An exposed protein surface that mixes nonpolar side chains, charged groups and backbone hydrogen-bonding sites poses a problem of balance: a binder must displace water while compensating the polar groups it buries. The surface examined here belonged to a PepSY domain-containing protein from Bacteroidota, and the binder was a 121-residue nanobody (VHH). All structures and binding effects described were computed and would need to be confirmed by experiment.

Target sequence: MISVNEAANIAAEYMKGFFPNTDFIQLEEVEITDDKLYWFITLSYNEESAIRNVFQLNTPTVLRKYKQFKIDSESGEVLAMKIRDIK

Starting binder sequence: QVQLQESGGGLVQPGGSLRLSCAASGFYLNIKDTYWVRQAPEKGLEWVSVISGFTDTTYYADSVKGRFTVSRDNAKNTLYLQMNSLKPEDAAQYYCAKQELLRSSIESLVRGQGTQVTVSS

Modelled complex:
């Protein structure tokens, strides 16, 4: 079974592979299913341009975006990447 | 109980160097973005730098770029700011900080008590 740190790294690399301008990634939530077959990893992130604008203009930070990843706990295969709404 | 404790400030001449430290507890620096911000007397808070918790990407305000370096030691859960070539305009109270969920204002950051940097000519 891959560790939570390994699952989080897999999720981050998977996201950056499709969205290379994403950065400032934070690990927000982790869950393993009761049968231990799947990790659910929630990451938040920003684009570098949003951070640059905040620093250049000394403005408030923007709200972060969130994605949830379903990862096979044995193989590390990413089975889903979904937008996660934070209420 | 999240706590941030800044240290390492002091009096330095222009062109001098200081290294600030920020000991964090109640959360891990390697999973959250953390910031340095500063406030000069009778002025608002100003962004200084950020380091990404997960990917170690850094960003700096233009006024400090090339002179300041943010870093962290994950084993000690401590954030650092190396400040070189200090100028009188760098004099301020320096805070390390993190963003609360759903809050986006620099004024709403979770920060420590700060540490004073004074640059005298």
């Amino acid at each position: 079974m891959i560790s939570v740190n390994e699952a989080a790294n897999i999720a981050a690399e998977y996201m950056k592979g499709f969205f290379p301008n994403t950065d400032f990634i934070q690990l927000e939530e982790v869950e393993i299913t009761d049968d231990k077959l799947y990790w659910f990893i929630t990451l938040s992130y920003n684009e570098e341009s949003a951070i640059r604008n905040v620093f250049q203009l000394n403005t408030p930070t923007v709200l972060r975006k969130y994605k949830q990843f379903k990862i096979d706990s044995e193989s590390g295969e990413v089975l889903a990447m979904k937008i996660r709404d934070i209420k | 109980q999240v706590q941030l404790q800044e240290s390492g400030g002091g009096l330095v001449q222009p062109g001098g160097s200081l290294r600030l430290s920020c000991a964090a507890s109640g959360f891990y620096l390697n999973i959250k973005d953390t910031y340095w911000v500063r406030q000069a007397p009778e002025k608002g808070l100003e962004w200084v730098s950020v380091i990404s918790g997960f990917t170690d990407t850094t960003y700096y305000a233009d006024s400090v770029k090339g002179r300041f370096t943010v870093s962290r030691d994950n084993a000690k859960n401590t954030l650092y700011l190396q400040m070189n070539s200090l100028k009188p305009e760098d004099a301020a109270q320096y805070y390390c900080a993190k963003q609360e969920l759903l809050r986006s204002s620099i004024e709403s950051l979770v920060r420590g008590q700060g540490t004073q940097v004074t640059v005298s000519s």

Residues were numbered sequentially along each chain, without an antibody numbering scheme. Every substitution was in the binder, and each mutant was built from and compared with the reference, the best design up to that point.

The first mutant carried I31->L in CDR1. The starting design had no reliably modelled binding mode, so no contacts could be assigned to the isoleucine. With this substitution, the binder was predicted to bind better, and the mutant became the reference. L31 rested against target N5 and L27 and formed a main-chain hydrogen bond with L27. Moving the side-chain branch one carbon outward probably eased the approach to this target strand.

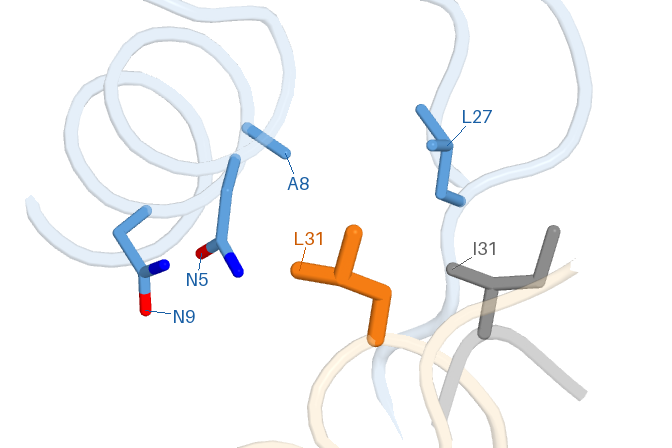
The I31->L substitution beside target N5, A8, N9 and L27, with the old side chain in gray, the new one in orange and target residues in blue. These views use one predicted model apiece and draw its polar contacts as dashes; only those that persist from model to model count as bonds in the text.

D33->E lengthened a CDR1 aspartate that touched target F24, hydrogen-bonded through its backbone to Q26 and formed a salt bridge with R64. The mutant's predicted binding fell short of the reference, and it was set aside. The complex could no longer be modelled with confidence. Because the charge was unchanged, the extra methylene was the likely difficulty.

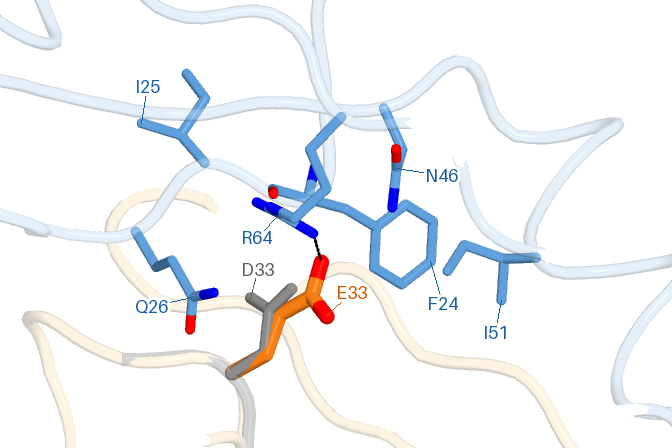
D33->E near target F24, Q26 and R64.

F54->I replaced a CDR2 ring that lay against target A8, N9, A12, I25 and Q26. Introduced into this binder, it was a predicted improvement and was carried forward. I54 kept the contacts with target A12, I25 and Q26 and added a main-chain hydrogen bond with I25, while binder T55 gained bonds to the backbone of target F24 and I25. The smaller side chain may have let the loop settle close enough to make these bonds.

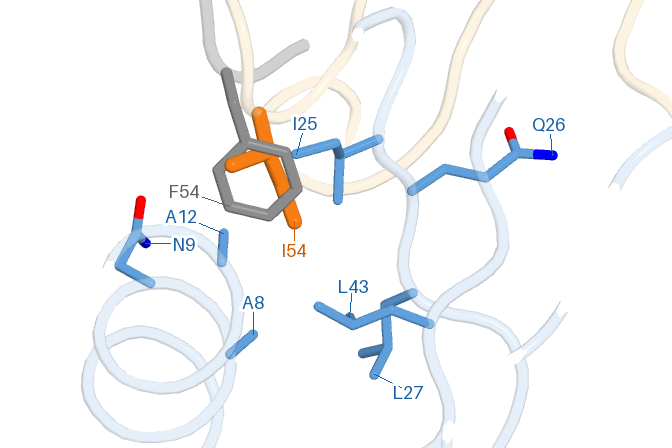
F54->I among target A8, N9, A12, I25 and Q26.

L102->V shortened a CDR3 residue in contact with target I86. This mutant was predicted to bind worse, so leucine was kept. The valine only grazed target Y66 and I86, and binder W47 and Q99 lost contacts with target V62. Valine probably lacked the reach to support this part of the loop.

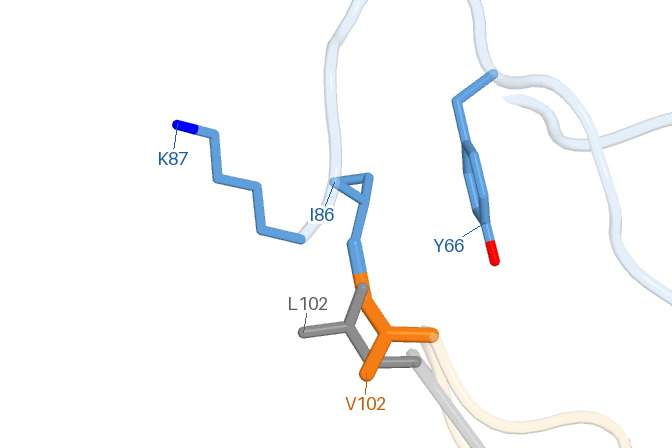
L102->V beside target Y66, I86 and K87.

N30->S in CDR1 and R103->D in CDR3 were made together. N30 had hydrogen-bonded to target N5, whereas R103 had no persistent partner. Computed affinity improved over the reference, and both substitutions were adopted. S30 made no lasting contact, and D103 only brushed target R64. Binder K32 and Q99 gained hydrogen bonds to target Q26, although K32 also came near the like charge of target R64 and binder D33 lost its salt bridge. Reversing a positive charge near that arginine may have helped, but neither substitution was tested alone.

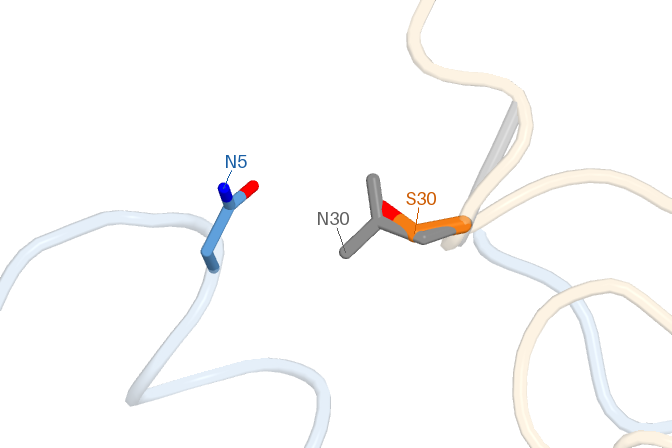
N30->S next to target N5.

D56->G removed a CDR2 side chain that had no stable contact with the target. Relative to the reference, it gave an about equivalent binder in the prediction, and aspartate was retained. The glycine likewise made no steady contact. Binder T55 lost its bonds to the backbone of target F24 and I25, and the contacts did not explain why this carried no evident cost.

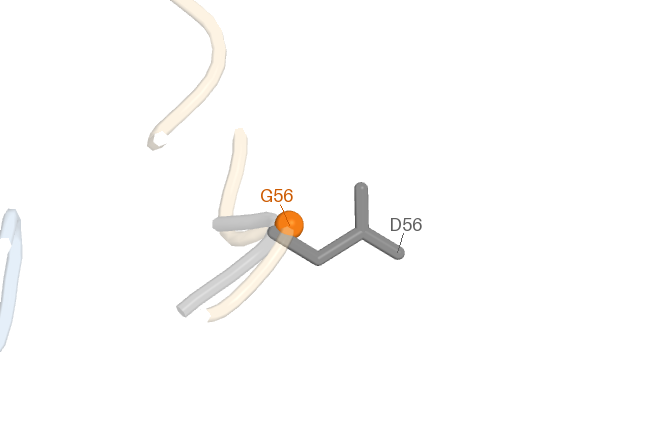
D56->G, with no target residue close enough to be drawn.

K32->V replaced a CDR1 lysine that formed a salt bridge with target E28, hydrogen-bonded to Q26 and the backbone of L27, and sat near R64. With valine there, the binder was expected to bind worse, and the reference stood. V32 made only marginal contact with target Q26 and L27, and binder Q99 and E100 lost hydrogen bonds to target R64. The lysine's polar interactions apparently outweighed any repulsion from the arginine.

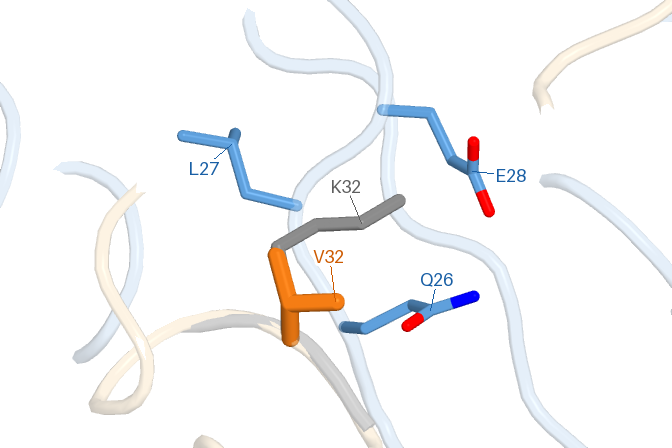
K32->V beside target Q26, L27 and E28.

E100->F altered a CDR3 residue whose backbone hydrogen-bonded to target R64. In modelled binding the mutant underperformed the reference and was dropped. F100 found no steady partner, while binder K32 lost its bond to target Q26 and binder D33 its contact with target F24. The glutamate may have favored a useful loop conformation, whereas the ring offered no packing in return.

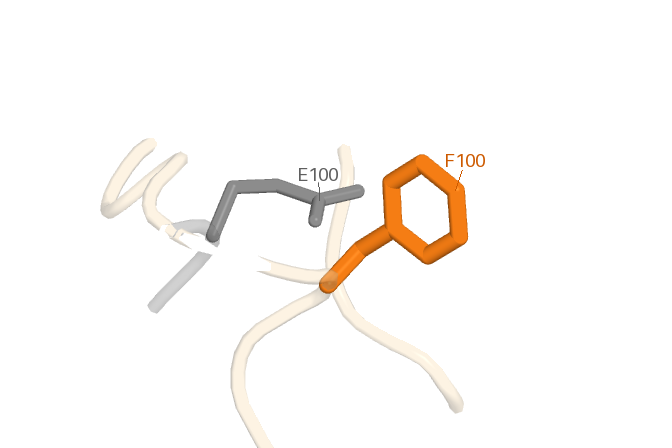
E100->F, with no target residue within drawing distance.

S104->M replaced a CDR3 serine that lay against target V62, bonded to its backbone through both main chain and hydroxyl, and also hydrogen-bonded to target R64. The substitution was a predicted setback for binding and was not kept. Methionine leaned on target R64 but made none of these bonds, suggesting that added nonpolar surface could not replace a small, well-placed hydroxyl.

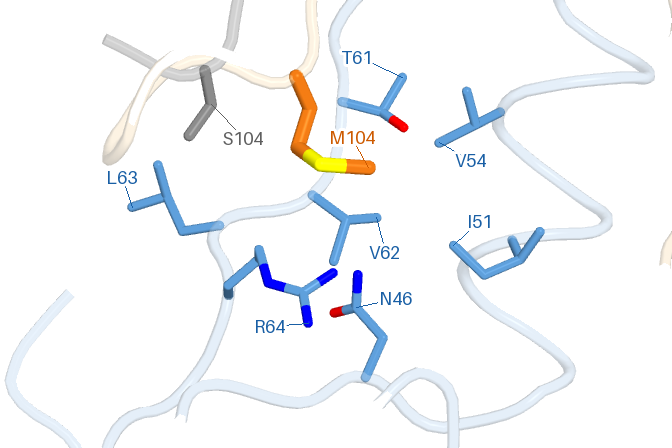
S104->M near target T61, V62, L63 and R64.

L31->I exchanged the leucine that touched target N5 and L27, and paired with the L27 backbone, for its isomer. The mutant was predicted to bind far worse, and leucine stayed. I31 preserved both interactions with target L27 but lost N5, and neighboring binder K32 lost its bond to target Q26. As in the first comparison, branching next to the backbone appeared to suit this position poorly.

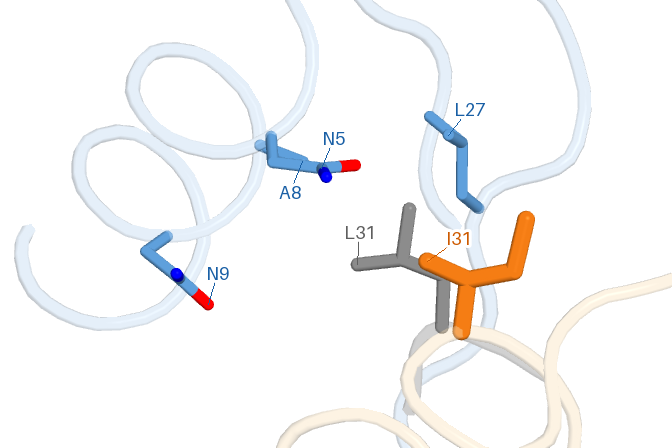
L31->I beside target N5, A8, N9 and L27.

Y35->M removed a CDR1 aromatic ring that rested on target F55. Computed affinity was greatly diminished, and the reference was unchanged. No dependable binding mode remained from which to read new contacts. A flexible methionine presumably could not reproduce the broad, rigid surface that tyrosine presented to the phenylalanine.

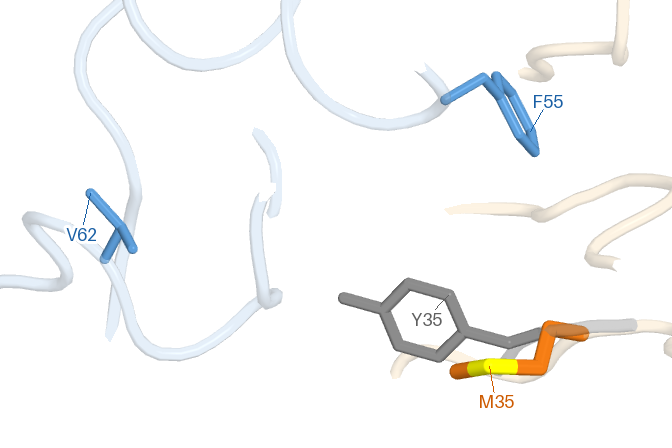
Y35->M near target F55 and V62.

Y59->V replaced a CDR2 tyrosine in contact with target I51 and R52. Relative to the reference, it gave a better predicted binder, which became the new reference. V59 retained both contacts and added target F24 and F55. Binder W47, in the framework, also engaged target N58, and binder T57 reached target E48. The compact side chain probably fitted more closely against the target helix, allowing nearby residues to approach.

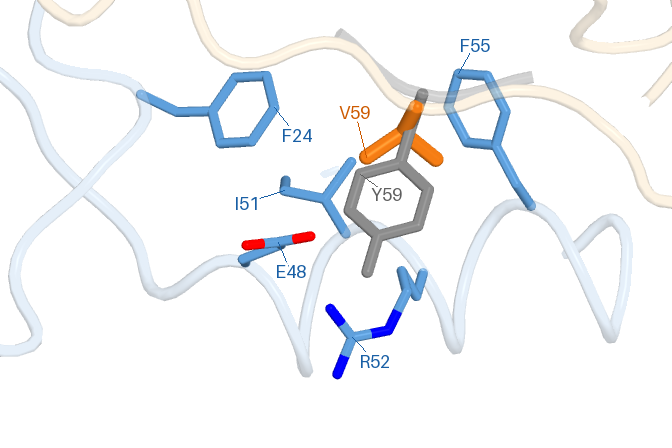
Y59->V among target F24, E48, I51, R52 and F55.

S104->G removed the side chain of the serine that hydrogen-bonded to target R64 and the backbone of V62. With this change, the binder was predicted to bind far worse, so serine was retained. G104 had no persistent contact, and the binder shifted on the target, separating binder Y35 from target F55. Loss of the hydroxyl, perhaps with added flexibility, seemed to release an anchor for the whole interface.

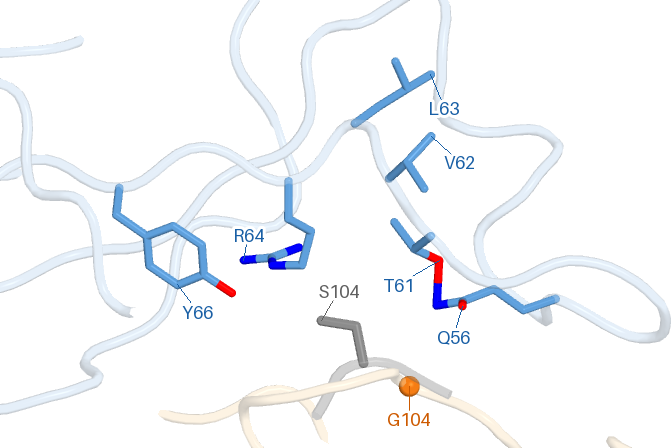
S104->G near target T61, V62, L63 and R64.

L31->V and V59->Y were combined in one mutant. L31 had contacted target N5 and L27, and V59 had contacted target F24, I51, R52 and F55. Predicted binding fell far below the reference, and neither change was kept. V31 held on to target L27 but lost N5, Y59 lacked the contact with target F24, and binder T57 left target E48. Both losses echoed earlier comparisons, since valine branches as isoleucine does and tyrosine had already ranked lower at 59, but their shares could not be separated.

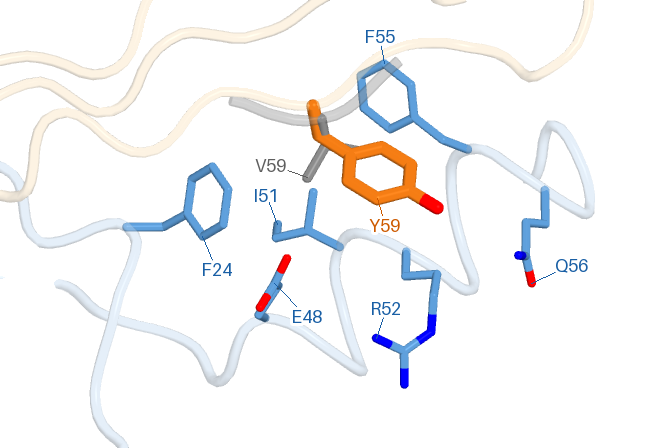
V59->Y among target F24, I51, R52 and F55.

S104->R placed a long, cationic side chain where serine had bonded to target V62 and R64. In this binder it was a computed setback, and the reference stood. R104 hydrogen-bonded to target N58 and the backbone of L57, but lay against the like-charged target R64, and the binder moved from its earlier position. As with methionine and glycine, the bonds to target V62 were lost, which was the likeliest common cause.

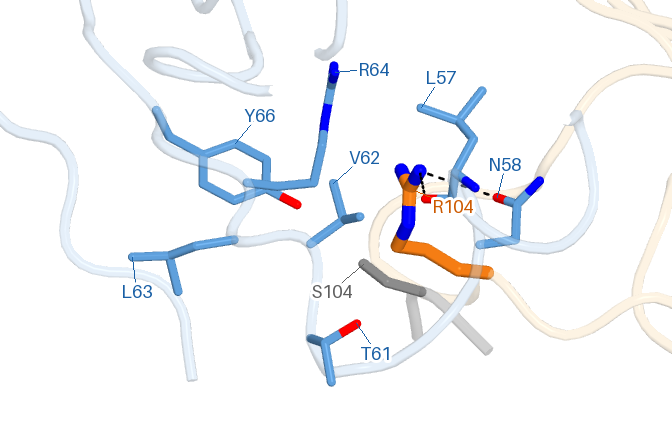
S104->R near target L57, N58, V62 and R64.

S52->I enlarged a CDR2 residue that sat against target F24. The mutant was predicted to bind far worse and was discarded. It could not be placed confidently on the target, so the explanation remained tentative, but there was probably too little room beside the ring for a branched side chain, even a hydrophobic one.

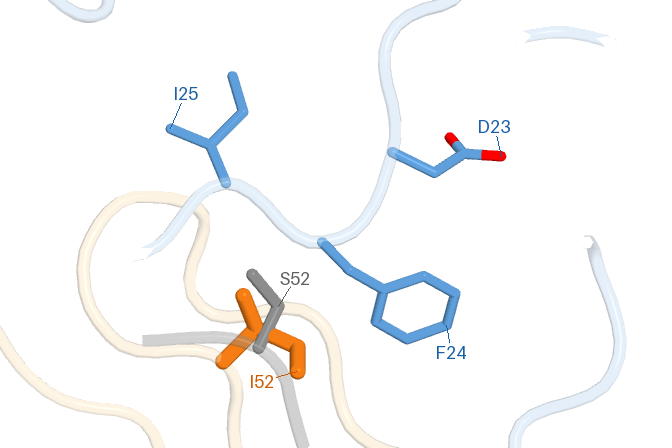
S52->I beside target D23, F24 and I25.

L101->Y and S105->N were introduced together in CDR3. L101 had lain along target E28 and E29 with its backbone bonded to R64, while S105 had lightly touched target P60 and T61. Predicted affinity dropped sharply, and the pair was rejected. Y101 kept the packing and hydrogen-bonded to target E29 but lost the bond to R64, and N105 only skimmed target N58. Binder W47 lost contacts with target V54 and N58. The loop may have been reseated unfavorably, although neither substitution could be singled out.

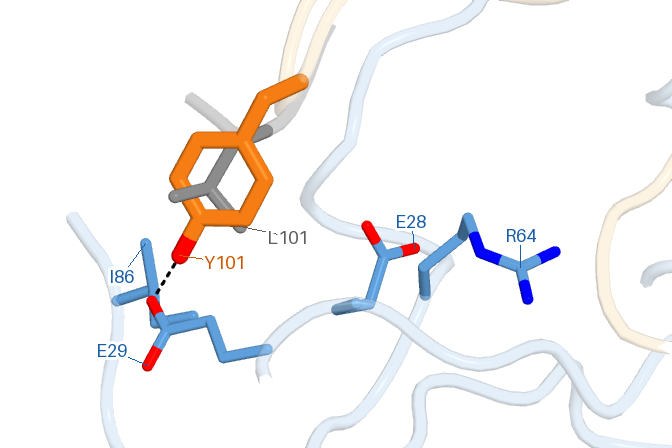
L101->Y near target E28, E29, R64 and I86.

D33->L replaced the aspartate, which in this reference touched target F24 and Q26 and hydrogen-bonded to Q26 through both backbone and side chain. Relative to the reference, it made a much poorer predicted binder and was not adopted. Leucine preserved the packing and the backbone bond but could not supply the side-chain bond, and binder I54 lost its contact with target A12 and its main-chain bond with I25. A similar shape without the carboxylate was apparently insufficient.

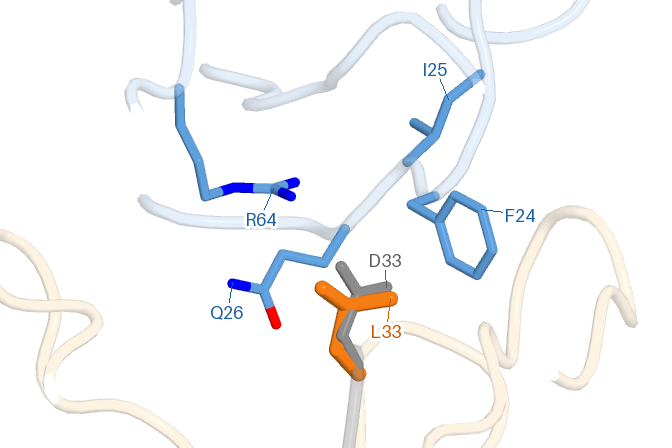
D33->L beside target F24, I25, Q26 and R64.

D33->E was examined again in this later background, where the aspartate contacted target F24 and bonded to Q26. With glutamate, the binder was expected to bind far worse, and aspartate was kept. E33 formed a salt bridge with target R64 but lost its packing and side-chain bond with Q26. Binder L31 and Y35 also parted from target N5 and F55, respectively. Together with the leucine result, this suggested that the position required both short length and polarity.

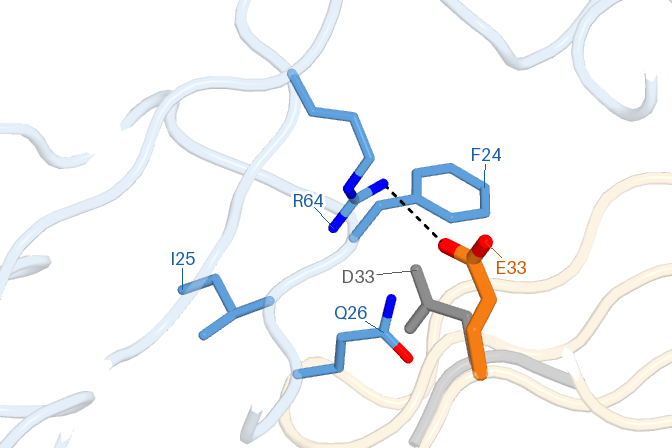
D33->E beside target F24, I25, Q26 and R64.

The best design overall was the reference established by Y59->V, which also carried N30->S, I31->L, F54->I and R103->D. It ranked far above the starting design in predicted binding, and its interface was modelled with confidence.

Final binder sequence: QVQLQESGGGLVQPGGSLRLSCAASGFYLSLKDTYWVRQAPEKGLEWVSVISGITDTTVYADSVKGRFTVSRDNAKNTLYLQMNSLKPEDAAQYYCAKQELLDSSIESLVRGQGTQVTVSS

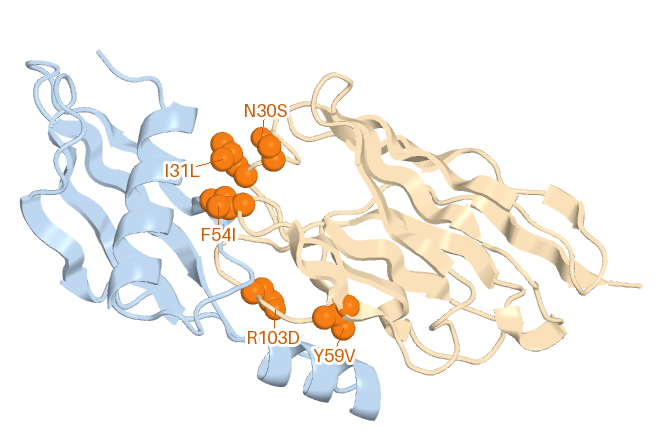
The whole final complex, with the target in pale blue, the binder in pale orange and the side chains that differ from the start as orange spheres.

Taken together, the predictions favored a binder that hydrogen-bonded to the target's backbone and fitted closely around its nonpolar side chains. Binder L31, I54, S104 and I106 made main-chain bonds with target L27, I25, V62 and P60, respectively. Among the residues compared, this arrangement was best served by leucine at 31, isoleucine at 54 and the small hydroxyl-bearing serine at 104. The patch around target F24 and F55 favored an aromatic ring at binder position 35, a small residue at 52 and a compact aliphatic one at 59, alongside binder W47 and V50, which like I106 were never varied. The polar region around target Q26, E28 and R64 favored lysine at binder position 32 and aspartate at 33, with glutamate at 100 and leucine at 102 preferred in CDR3. Serine at 30 and aspartate at 103 were supported only as a pair, and position 56 tolerated glycine.

The predictions disfavored branching next to the backbone at binder position 31, extra bulk at 52, aromatic rings at 54, 59 and 100, shortening at 102, and every replacement tried for K32, D33, Y35 or S104. A new salt bridge or hydrogen bond was no guarantee of better predicted binding, since several mutants gained one while losing established contacts and ranked lower.